# Tuning a nanobody interface against a DUF2267 protein

The target is a DUF2267 domain-containing protein from Pseudonocardiaceae, and the binder is a 116-residue nanobody.

Target sequence: MQYDTFISTVRDSGELPDQSAADRAVRSTLRVLGSRLAGGMPGNLASQLPGDLGEALPATGGGERFDVDGFYDRVADDEGVPRADARRHARATLATIAVAVTDEEYAHLAAQLPGEYADLLQTDLVRHR

Starting nanobody: EVQLVESGGGLVQAGGSLRLFCAASGFTLRDDVMAWLRQAPGKRREWVALIWPNGTPLYADSVKDRFTISRDNAKNTVSLQMNSLKPEDTAIYFCARFTDDYDDLWGQGTQVTVSS

Co-folded model of the target and the binder:
């Protein structure tokens, strides 16, 4: 998936006003995700993202432990938006990642997160067609 | 000696139902994320459903509301109930274990064929 297509997909499903807002929303979600993940997972994920989006992810995960509500609070703080908006942006970002990366990589991402992260990882916000 | 063995595949008419089973041996699956993936001819392997140790499921949009993943830690099995089957569900279905350190395990797969 190309960078412009990735960002446009997030903009549309995340109900963001423009490409710049969508880019910022994506990078905020990726930074928070990188702090939650551990080991080499952020680097593996970054290698499959288009453009320079992978630069928002560290080579190794921060290993910080927080639940999905803590995830959305952190995204809201990083992005500078209300929590409801942060949740919508984060879910749109993960749904677009699910299309952009291999299905095995998305399954590994789910395996590193506890079950309450199902709220974040649902793919129903993004349509291929 | 560690393995996953799928069973329950077969031929079924569109609109029908099928239940797949995955039996784990050589390890206990109770703490692992388990998943079903499928591969149709000429296509990439795609995830279908996964289930966390606590029983929380996650489904691909294409199967949501039609498929149900469940786990039975006492029997050391995972199953996939597939309802309202469509020809596009035709694939080899694989059971997989995913770990947080990439120590993945795959079964050999079971064929599901849905005729129109």
């Amino acid at each position: 998936m190309q960078y412009d297509t990735f960002i446009s997909t997030v903009r549309d499903s995340g109900e963001l006003p423009d490409q710049s807002a969508a880019d910022r929303a994506v990078r905020s979600t990726l930074r928070v995700l990188g702090s939650r993940l551990a080991g080499g997972m952020p680097g593996n994920l970054a290698s499959q993202l288009p453009g320079d989006l992978g630069e928002a992810l560290p080579a190794t995960g921060g290993g910080e432990r927080f639940d999905v509500d803590g995830f959305y609070d952190r995204v809201a703080d990083d992005e500078g938006v209300p929590r409801a908006d942060a949740r919508r942006h984060a879910r749109a970002t993960l749904a677009t990642i699910a299309v952009a990366v291999t299905d095995e990589e998305y399954a590994h991402l789910a395996a590193q997160l506890p079950g309450e992260y199902a709220d974040l990882l649902q793919t129903d916000l993004v349509r291929h067609r | 000696e560690v393995q996953l063995v799928e069973s329950g595949g077969g031929l079924v008419q569109a609109g029908g139902s099928l239940r797949l089973f995955c039996a784990a041996s050589g390890f206990t699956l109770r703490d692992d994320v388990m998943a079903w993936l499928r591969q149709a001819p000429g296509k990439r392997r795609e995830w279908v459903a996964l289930i966390w140790p606590n029983g929380t499921p996650l489904y691909a949009d294409s199967v949501k509301d039609r498929f149900t993943i469940s786990r039975d830690n006492a029997k050391n099995t995972v199953s996939l109930q597939m309802n309202s089957l469509k020809p596009e569900d035709t694939a080899i279905y694989f059971c997989a274990r995913f770990t947080d350190d990439y120590d993945d395990l795959w079964g050999q797969g079971t064929q599901v064929t849905v005729s129109s």

The site lay mainly on a largely helical stretch of the target from Asp103 to Leu121, together with Met41, Asn44 and a following loop that included Gln122 and Asp124. All three of the nanobody's binding loops (CDR1, CDR2 and CDR3) reached it, as did part of the framework. Residues are numbered sequentially along each chain, not by an antibody scheme.

Every structure and outcome here came from computational prediction, and no binding was measured. Each variant was compared with the parent, the best design up to that point.

## 1. Trp52 to Arg and Asp100 to Ser

Changing Trp52 to Arg in CDR2 and Asp100 to Ser in CDR3 made predicted binding much weaker. Arg52 kept the tryptophan's hydrogen bonds to the target backbone at Ala110 and Leu113, but lost its packing against Ala110, Ala118 and Leu121. Ser100 still touched the target's Gln112, without the earlier backbone hydrogen bond. A charged, flexible chain may cover this nonpolar patch poorly, although the two changes were not separated.

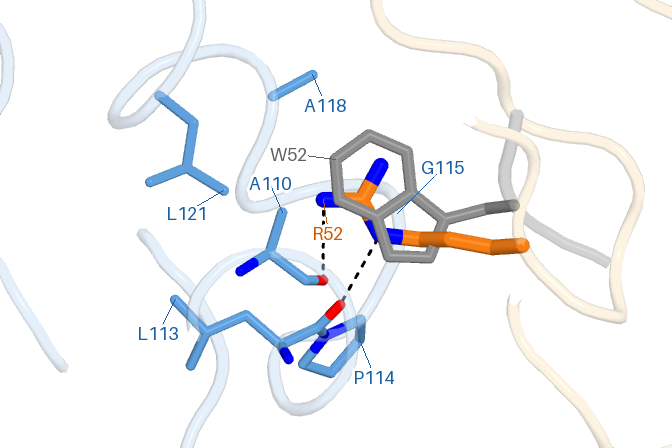
Trp52 to Arg beside target Ala110, Leu113, Ala118 and Leu121, with the old side chain in gray, the new one in orange and target residues in blue. These views use one predicted model apiece and draw its polar contacts as dashes; the discussion ignores those that don't recur across predictions.

## 2. Thr56 to Tyr

With Thr56 changed to Tyr in CDR2, predicted affinity decreased. Threonine had rested on the target's Gly115, whereas tyrosine lay against Ala118. Elsewhere, the binder's Asp61 lost contact with target Asp124. Glycine allows a close approach, which a short side chain may exploit better.

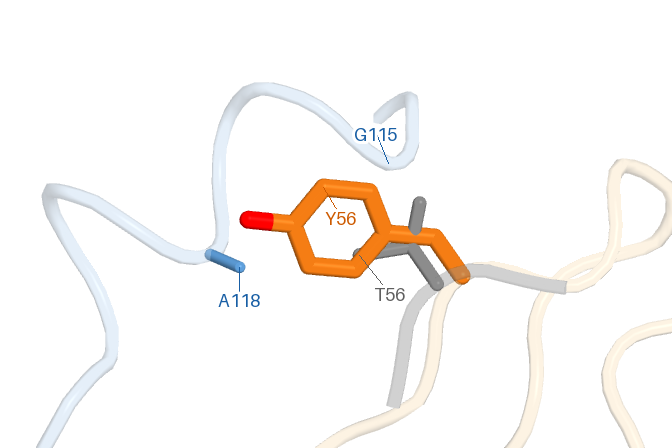
Thr56 to Tyr, with target Gly115 and Ala118.

## 3. Tyr102 to Phe

Changing Tyr102 to Phe in CDR3 left predicted binding about the same. Removing the hydroxyl eliminated hydrogen bonds to target Asn44 and Glu105, while the ring stayed against Met41 and His108. Those bonds apparently added little, perhaps because exposed polar groups can bond to water instead.

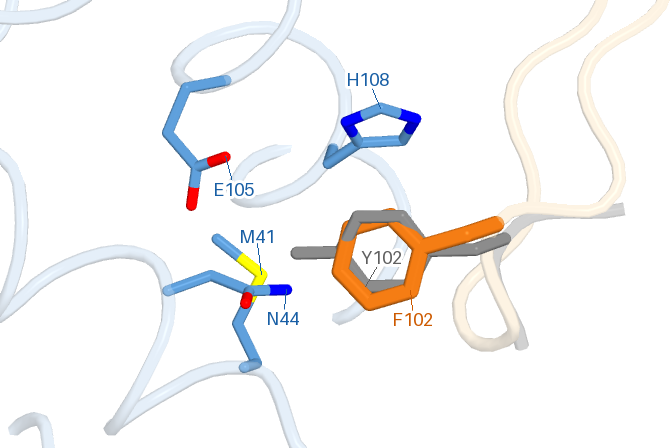
Tyr102 to Phe, with target Met41, Asn44, Glu105 and His108.

## 4. Leu58 to Tyr

The CDR2 change Leu58 to Tyr sharply decreased predicted affinity. Leucine had fitted against target Ala118, Leu121 and Gln122. Tyrosine instead touched Tyr106 and Gln122 and hydrogen-bonded to the Leu121 backbone. The binder's Trp47, Trp52 and Thr56 each lost a contact, suggesting that the ring disturbed its neighbors.

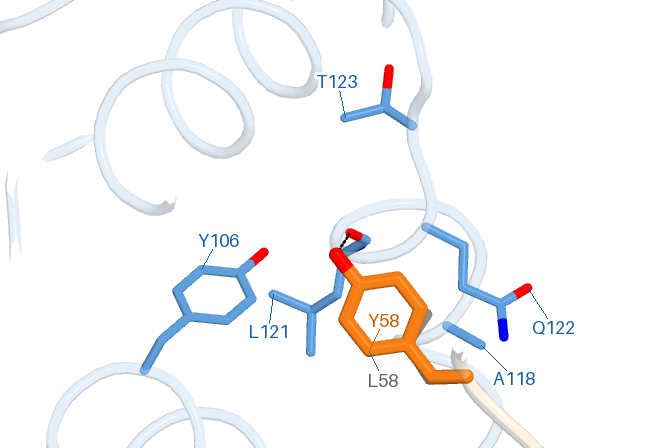
Leu58 to Tyr, with target Tyr106, Ala118, Leu121 and Gln122.

## 5. Asn54 to Asp

Predicted binding was stronger after Asn54 was changed to Asp in CDR2. Both residues only grazed the target's Gly115, so the contacts did not explain the gain. This variant became the parent.

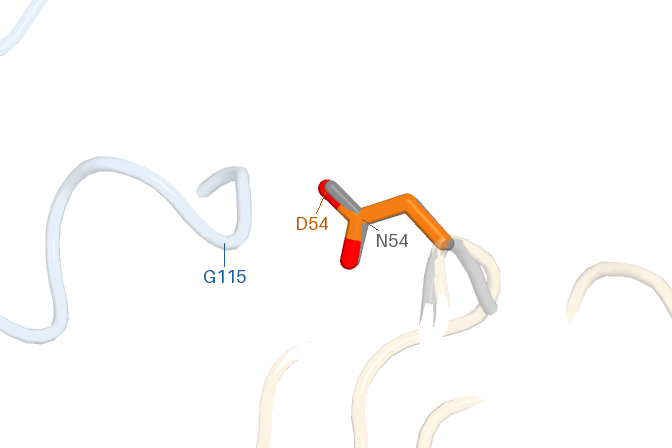
Asn54 to Asp, with target Gly115.

## 6. Val33 to Trp

Changing Val33 to Trp in CDR1 gave much weaker predicted binding. Tryptophan retained valine's contact with target Ala111 and added a hydrogen bond to its backbone, while the binder's Trp52 gained packing against Leu113. These additions did not account for the loss; the large double ring may have been hard to accommodate.

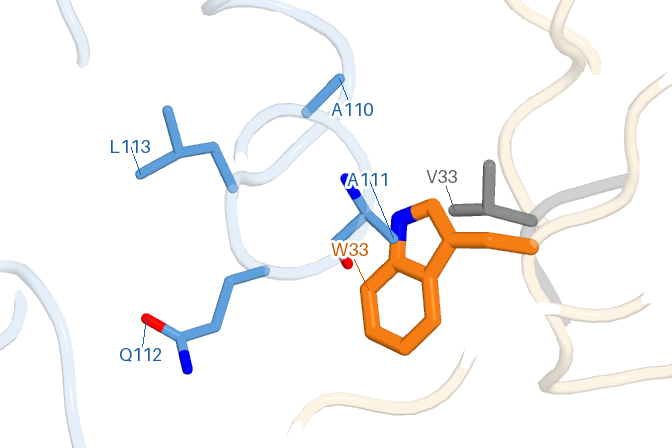
Val33 to Trp, with target Ala110, Ala111, Gln112 and Leu113.

## 7. Leu58 to Phe

When Leu58 was changed to Phe, predicted affinity fell steeply. The ring kept leucine's contacts with target Leu121 and Gln122 and also reached Tyr106. Since both aromatic replacements fared badly, the likely difficulty was the rigid ring rather than tyrosine's hydroxyl.

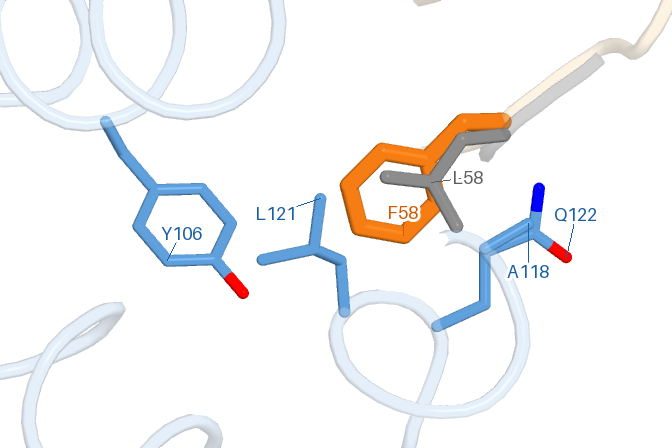
Leu58 to Phe, with target Tyr106, Ala118, Leu121 and Gln122.

## 8. Tyr102 to Asn

Changing Tyr102 to Asn weakened predicted binding. Tyrosine had packed against target Met41, Asn44 and His108 and hydrogen-bonded to Asn44 and Glu105, but the short amide only brushed His108. Taken with the tolerance for Phe, this suggested that ring packing was the main contribution here.

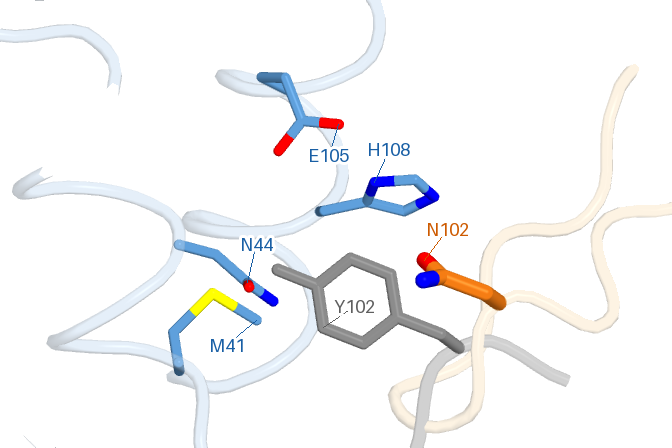
Tyr102 to Asn, with target Met41, Asn44, Glu105 and His108.

## 9. Val33 to Phe

The change Val33 to Phe increased predicted affinity. Where valine had touched only target Ala111, phenylalanine covered Ala110 too, although the binder's Leu50 lost its own contact there. The two small alanines plausibly offered room for a single ring but not for tryptophan. The new parent carried Phe33 and Asp54.

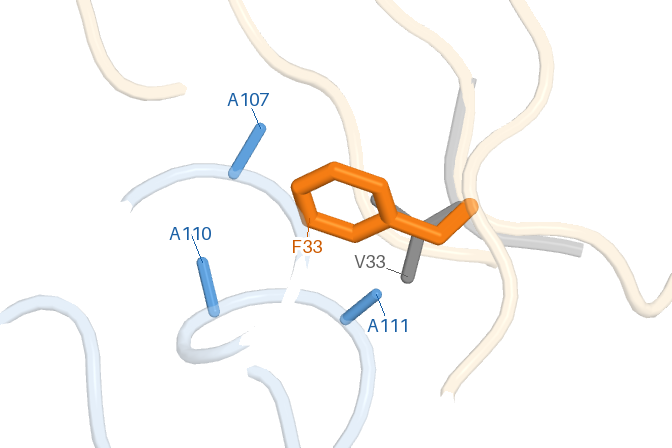
Val33 to Phe, with target Ala107, Ala110 and Ala111.

## 10. Phe98 to Trp

Predicted affinity decreased when Phe98 was changed to Trp in CDR3. Both rings lay against target Glu104, Ala107 and His108, but the binder's framework Trp106 lost contact with Glu104. The extra bulk reached no new partner and may have crowded the interface.

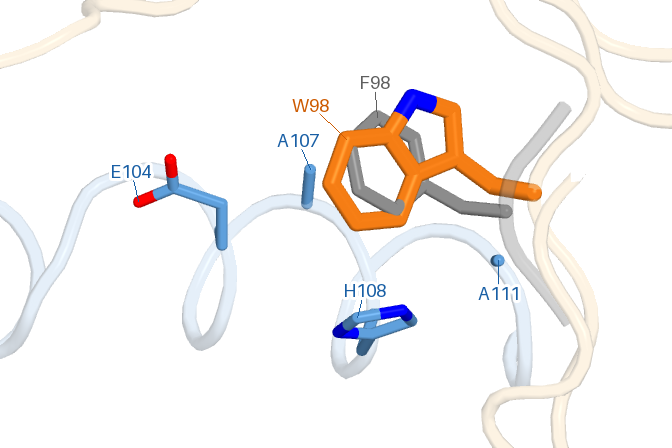
Phe98 to Trp, with target Glu104, Ala107, His108 and Ala111.

## 11. Phe98 to Val

With Phe98 changed to Val, predicted binding was essentially unchanged. Valine gave up target Glu104 but kept Ala107 and His108, and the binder's Glu46 moved near the like-charged target Asp103. A modest nonpolar side chain seemed sufficient at position 98. The parent retained Phe.

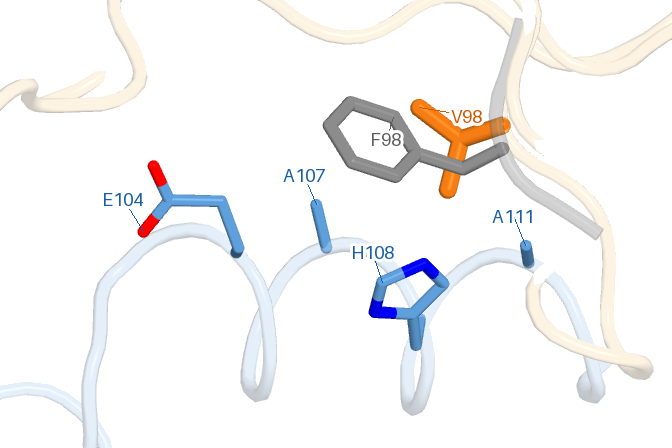
Phe98 to Val, with target Glu104, Ala107, His108 and Ala111.

## 12. Thr56 to Tyr

Changing Thr56 to Tyr, now alongside Phe33 and Asp54, again weakened predicted binding. Contact shifted from target Gly115 to Ala118 as before. No loss at the binder's Asp61 accompanied it this time, pointing toward the local fit as the cause.

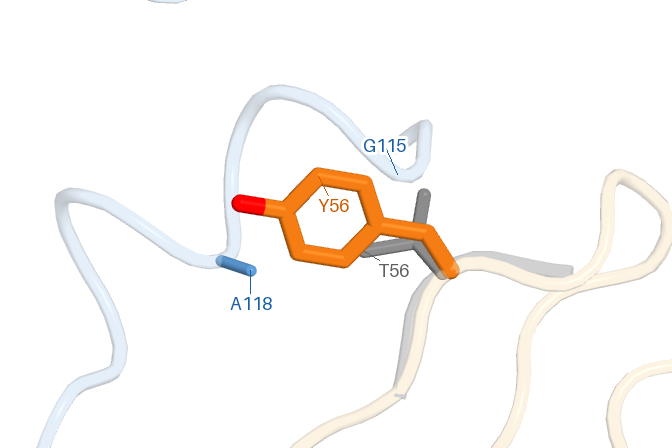
Thr56 to Tyr, with target Gly115 and Ala118.

## 13. Thr56 to Glu and Phe98 to Trp

Together, Thr56 to Glu and Phe98 to Trp greatly decreased predicted affinity. Glu56 kept the contact with target Gly115 and added Ala118, while Trp98 had the same partners as phenylalanine. Trp98 alone had cost less, so glutamate probably added a penalty, perhaps by placing a charge against nonpolar surface.

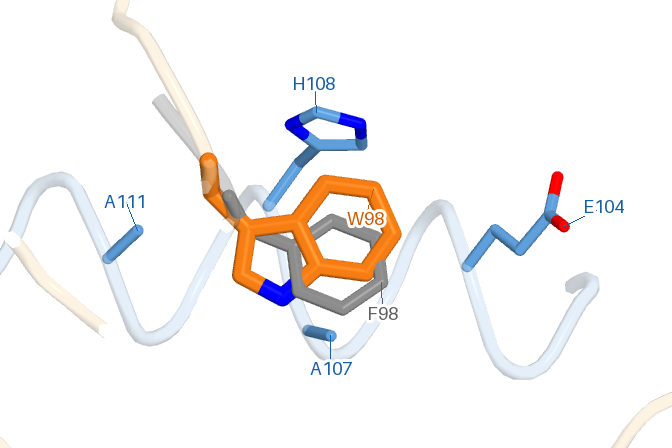
Phe98 to Trp, with target Glu104, Ala107, His108 and Ala111.

## 14. Tyr102 to Trp

Changing Tyr102 to Trp made little difference to predicted affinity. Tryptophan packed against target Glu105 and His108, but lost tyrosine's hydrogen bonds and its contacts with Met41 and Asn44. All three tolerated residues at this position laid an aromatic ring against His108. Tyr stayed in the parent.

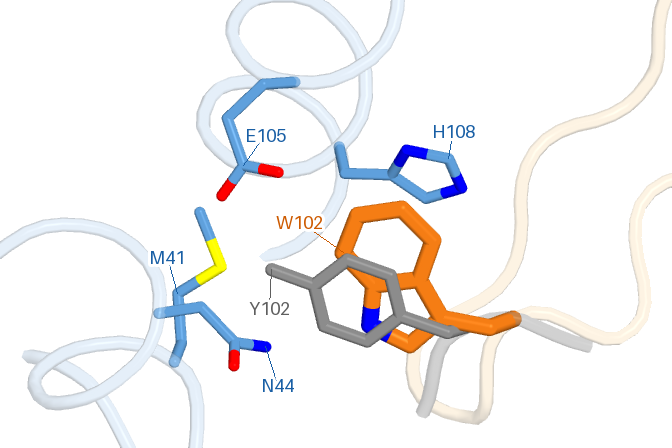
Tyr102 to Trp, with target Met41, Asn44, Glu105 and His108.

## 15. Phe98 to Ile and Asp100 to Gly

The CDR3 pair Phe98 to Ile and Asp100 to Gly strengthened predicted binding. Like valine, Ile98 kept target Ala107 and His108 and released Glu104, and the binder's Glu46 again approached Asp103. Asp100 in this parent had only packed against target Gln112, whereas Gly100 made a backbone hydrogen bond to it. Glycine's flexibility may have helped the loop settle, but neither change was tested alone. Both were carried forward.

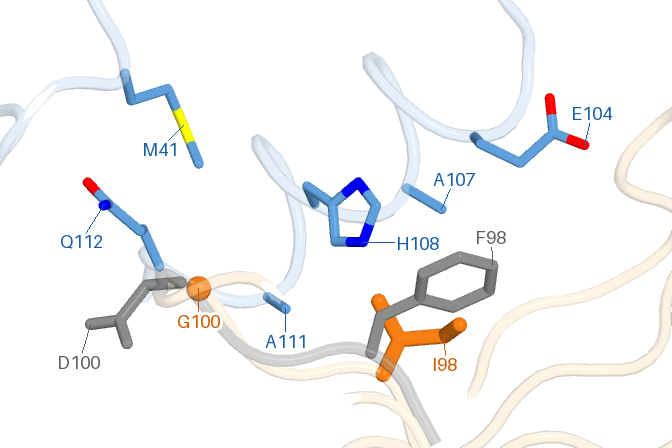
Phe98 to Ile and Asp100 to Gly, with target Glu104, Ala107, His108 and Gln112.

## 16. Trp52 to Phe

Predicted binding held roughly steady when Trp52 was changed to Phe. The smaller ring packed against target Ala110, Leu113, Pro114 and Gly115, but lost Ala118, Leu121 and both hydrogen bonds to the backbone. Arginine had kept those bonds in a much poorer variant, so aromatic packing appeared to matter more. The parent kept Trp.

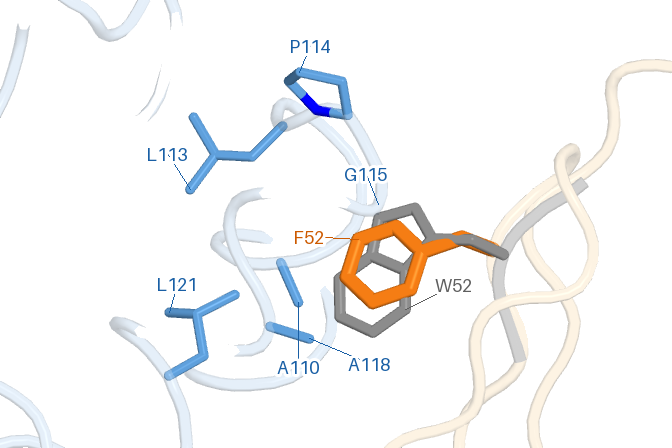
Trp52 to Phe, with target Ala110, Leu113, Pro114, Gly115, Ala118 and Leu121.

## 17. Ile98 to Leu and Asp104 to Glu

Changing Ile98 to Leu and Asp104 to Glu in CDR3 had no clear effect on predicted affinity. Leu98 still lay against target Ala107 and His108, and the binder's Glu104 preserved aspartate's packing and hydrogen bond with His108. The binder's Thr99 added a backbone hydrogen bond to that histidine. Both changes conserved the original chemistry, and neither was retained.

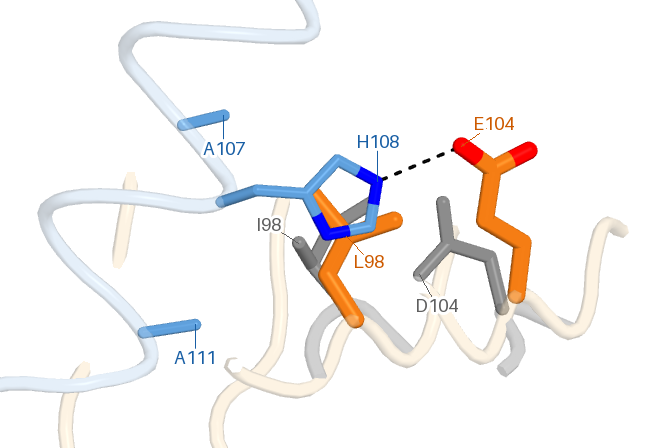
Ile98 to Leu and Asp104 to Glu, with target Ala107, His108 and Ala111.

## The final design

Variant 15 was the best overall, carrying Val33 to Phe, Asn54 to Asp, Phe98 to Ile and Asp100 to Gly. Its predicted binding was much stronger than that of the starting nanobody, and its interface was modelled with confidence.

Final nanobody: EVQLVESGGGLVQAGGSLRLFCAASGFTLRDDFMAWLRQAPGKRREWVALIWPDGTPLYADSVKDRFTISRDNAKNTVSLQMNSLKPEDTAIYFCARITGDYDDLWGQGTQVTVSS

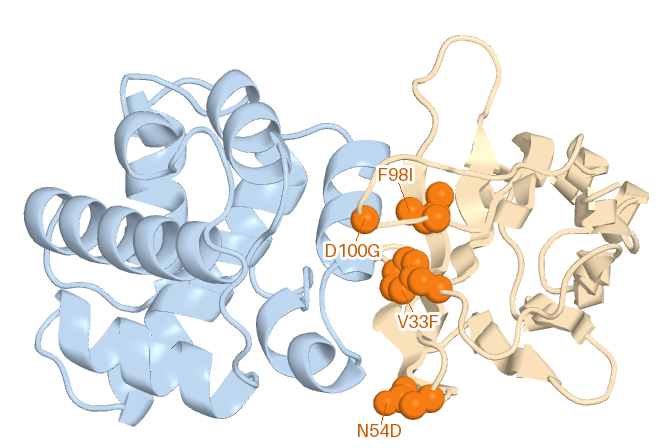
The final complex, with the target in pale blue, the binder in pale orange and side chains that differ from the start as orange spheres.

## What this target wants from a binder

The predictions favored nonpolar side chains closely matched to the target's surface. On the binder, this meant Phe33 over target Ala110 and Ala111, Trp or Phe at 52 beside Pro114 and Gly115, and Leu58 against Leu121 and Gln122. Around target His108, they favored an aromatic ring at 102 and a moderately sized hydrophobic residue at 98, best as Ile paired with Gly100. Short Thr56 suited the approach to Gly115, and Asp54 was preferred for reasons that remained unclear.

Other contacts supported the final model. The binder's Asp104 hydrogen-bonded to target His108, its framework Trp47 lay against Asp103, Tyr106 and Thr123, and its Arg45 and Lys64 formed salt bridges with target Glu104 and Asp124, respectively. The framework positions were never varied.

The predictions argued against Trp at 33 or 98, Tyr at 56, Phe or Tyr at 58, and Asn at 102. Arg52 and Glu56 were also suspect, although each appeared only in a pair. Overall, side-chain size and shape were better guides to predicted affinity than added hydrogen bonds.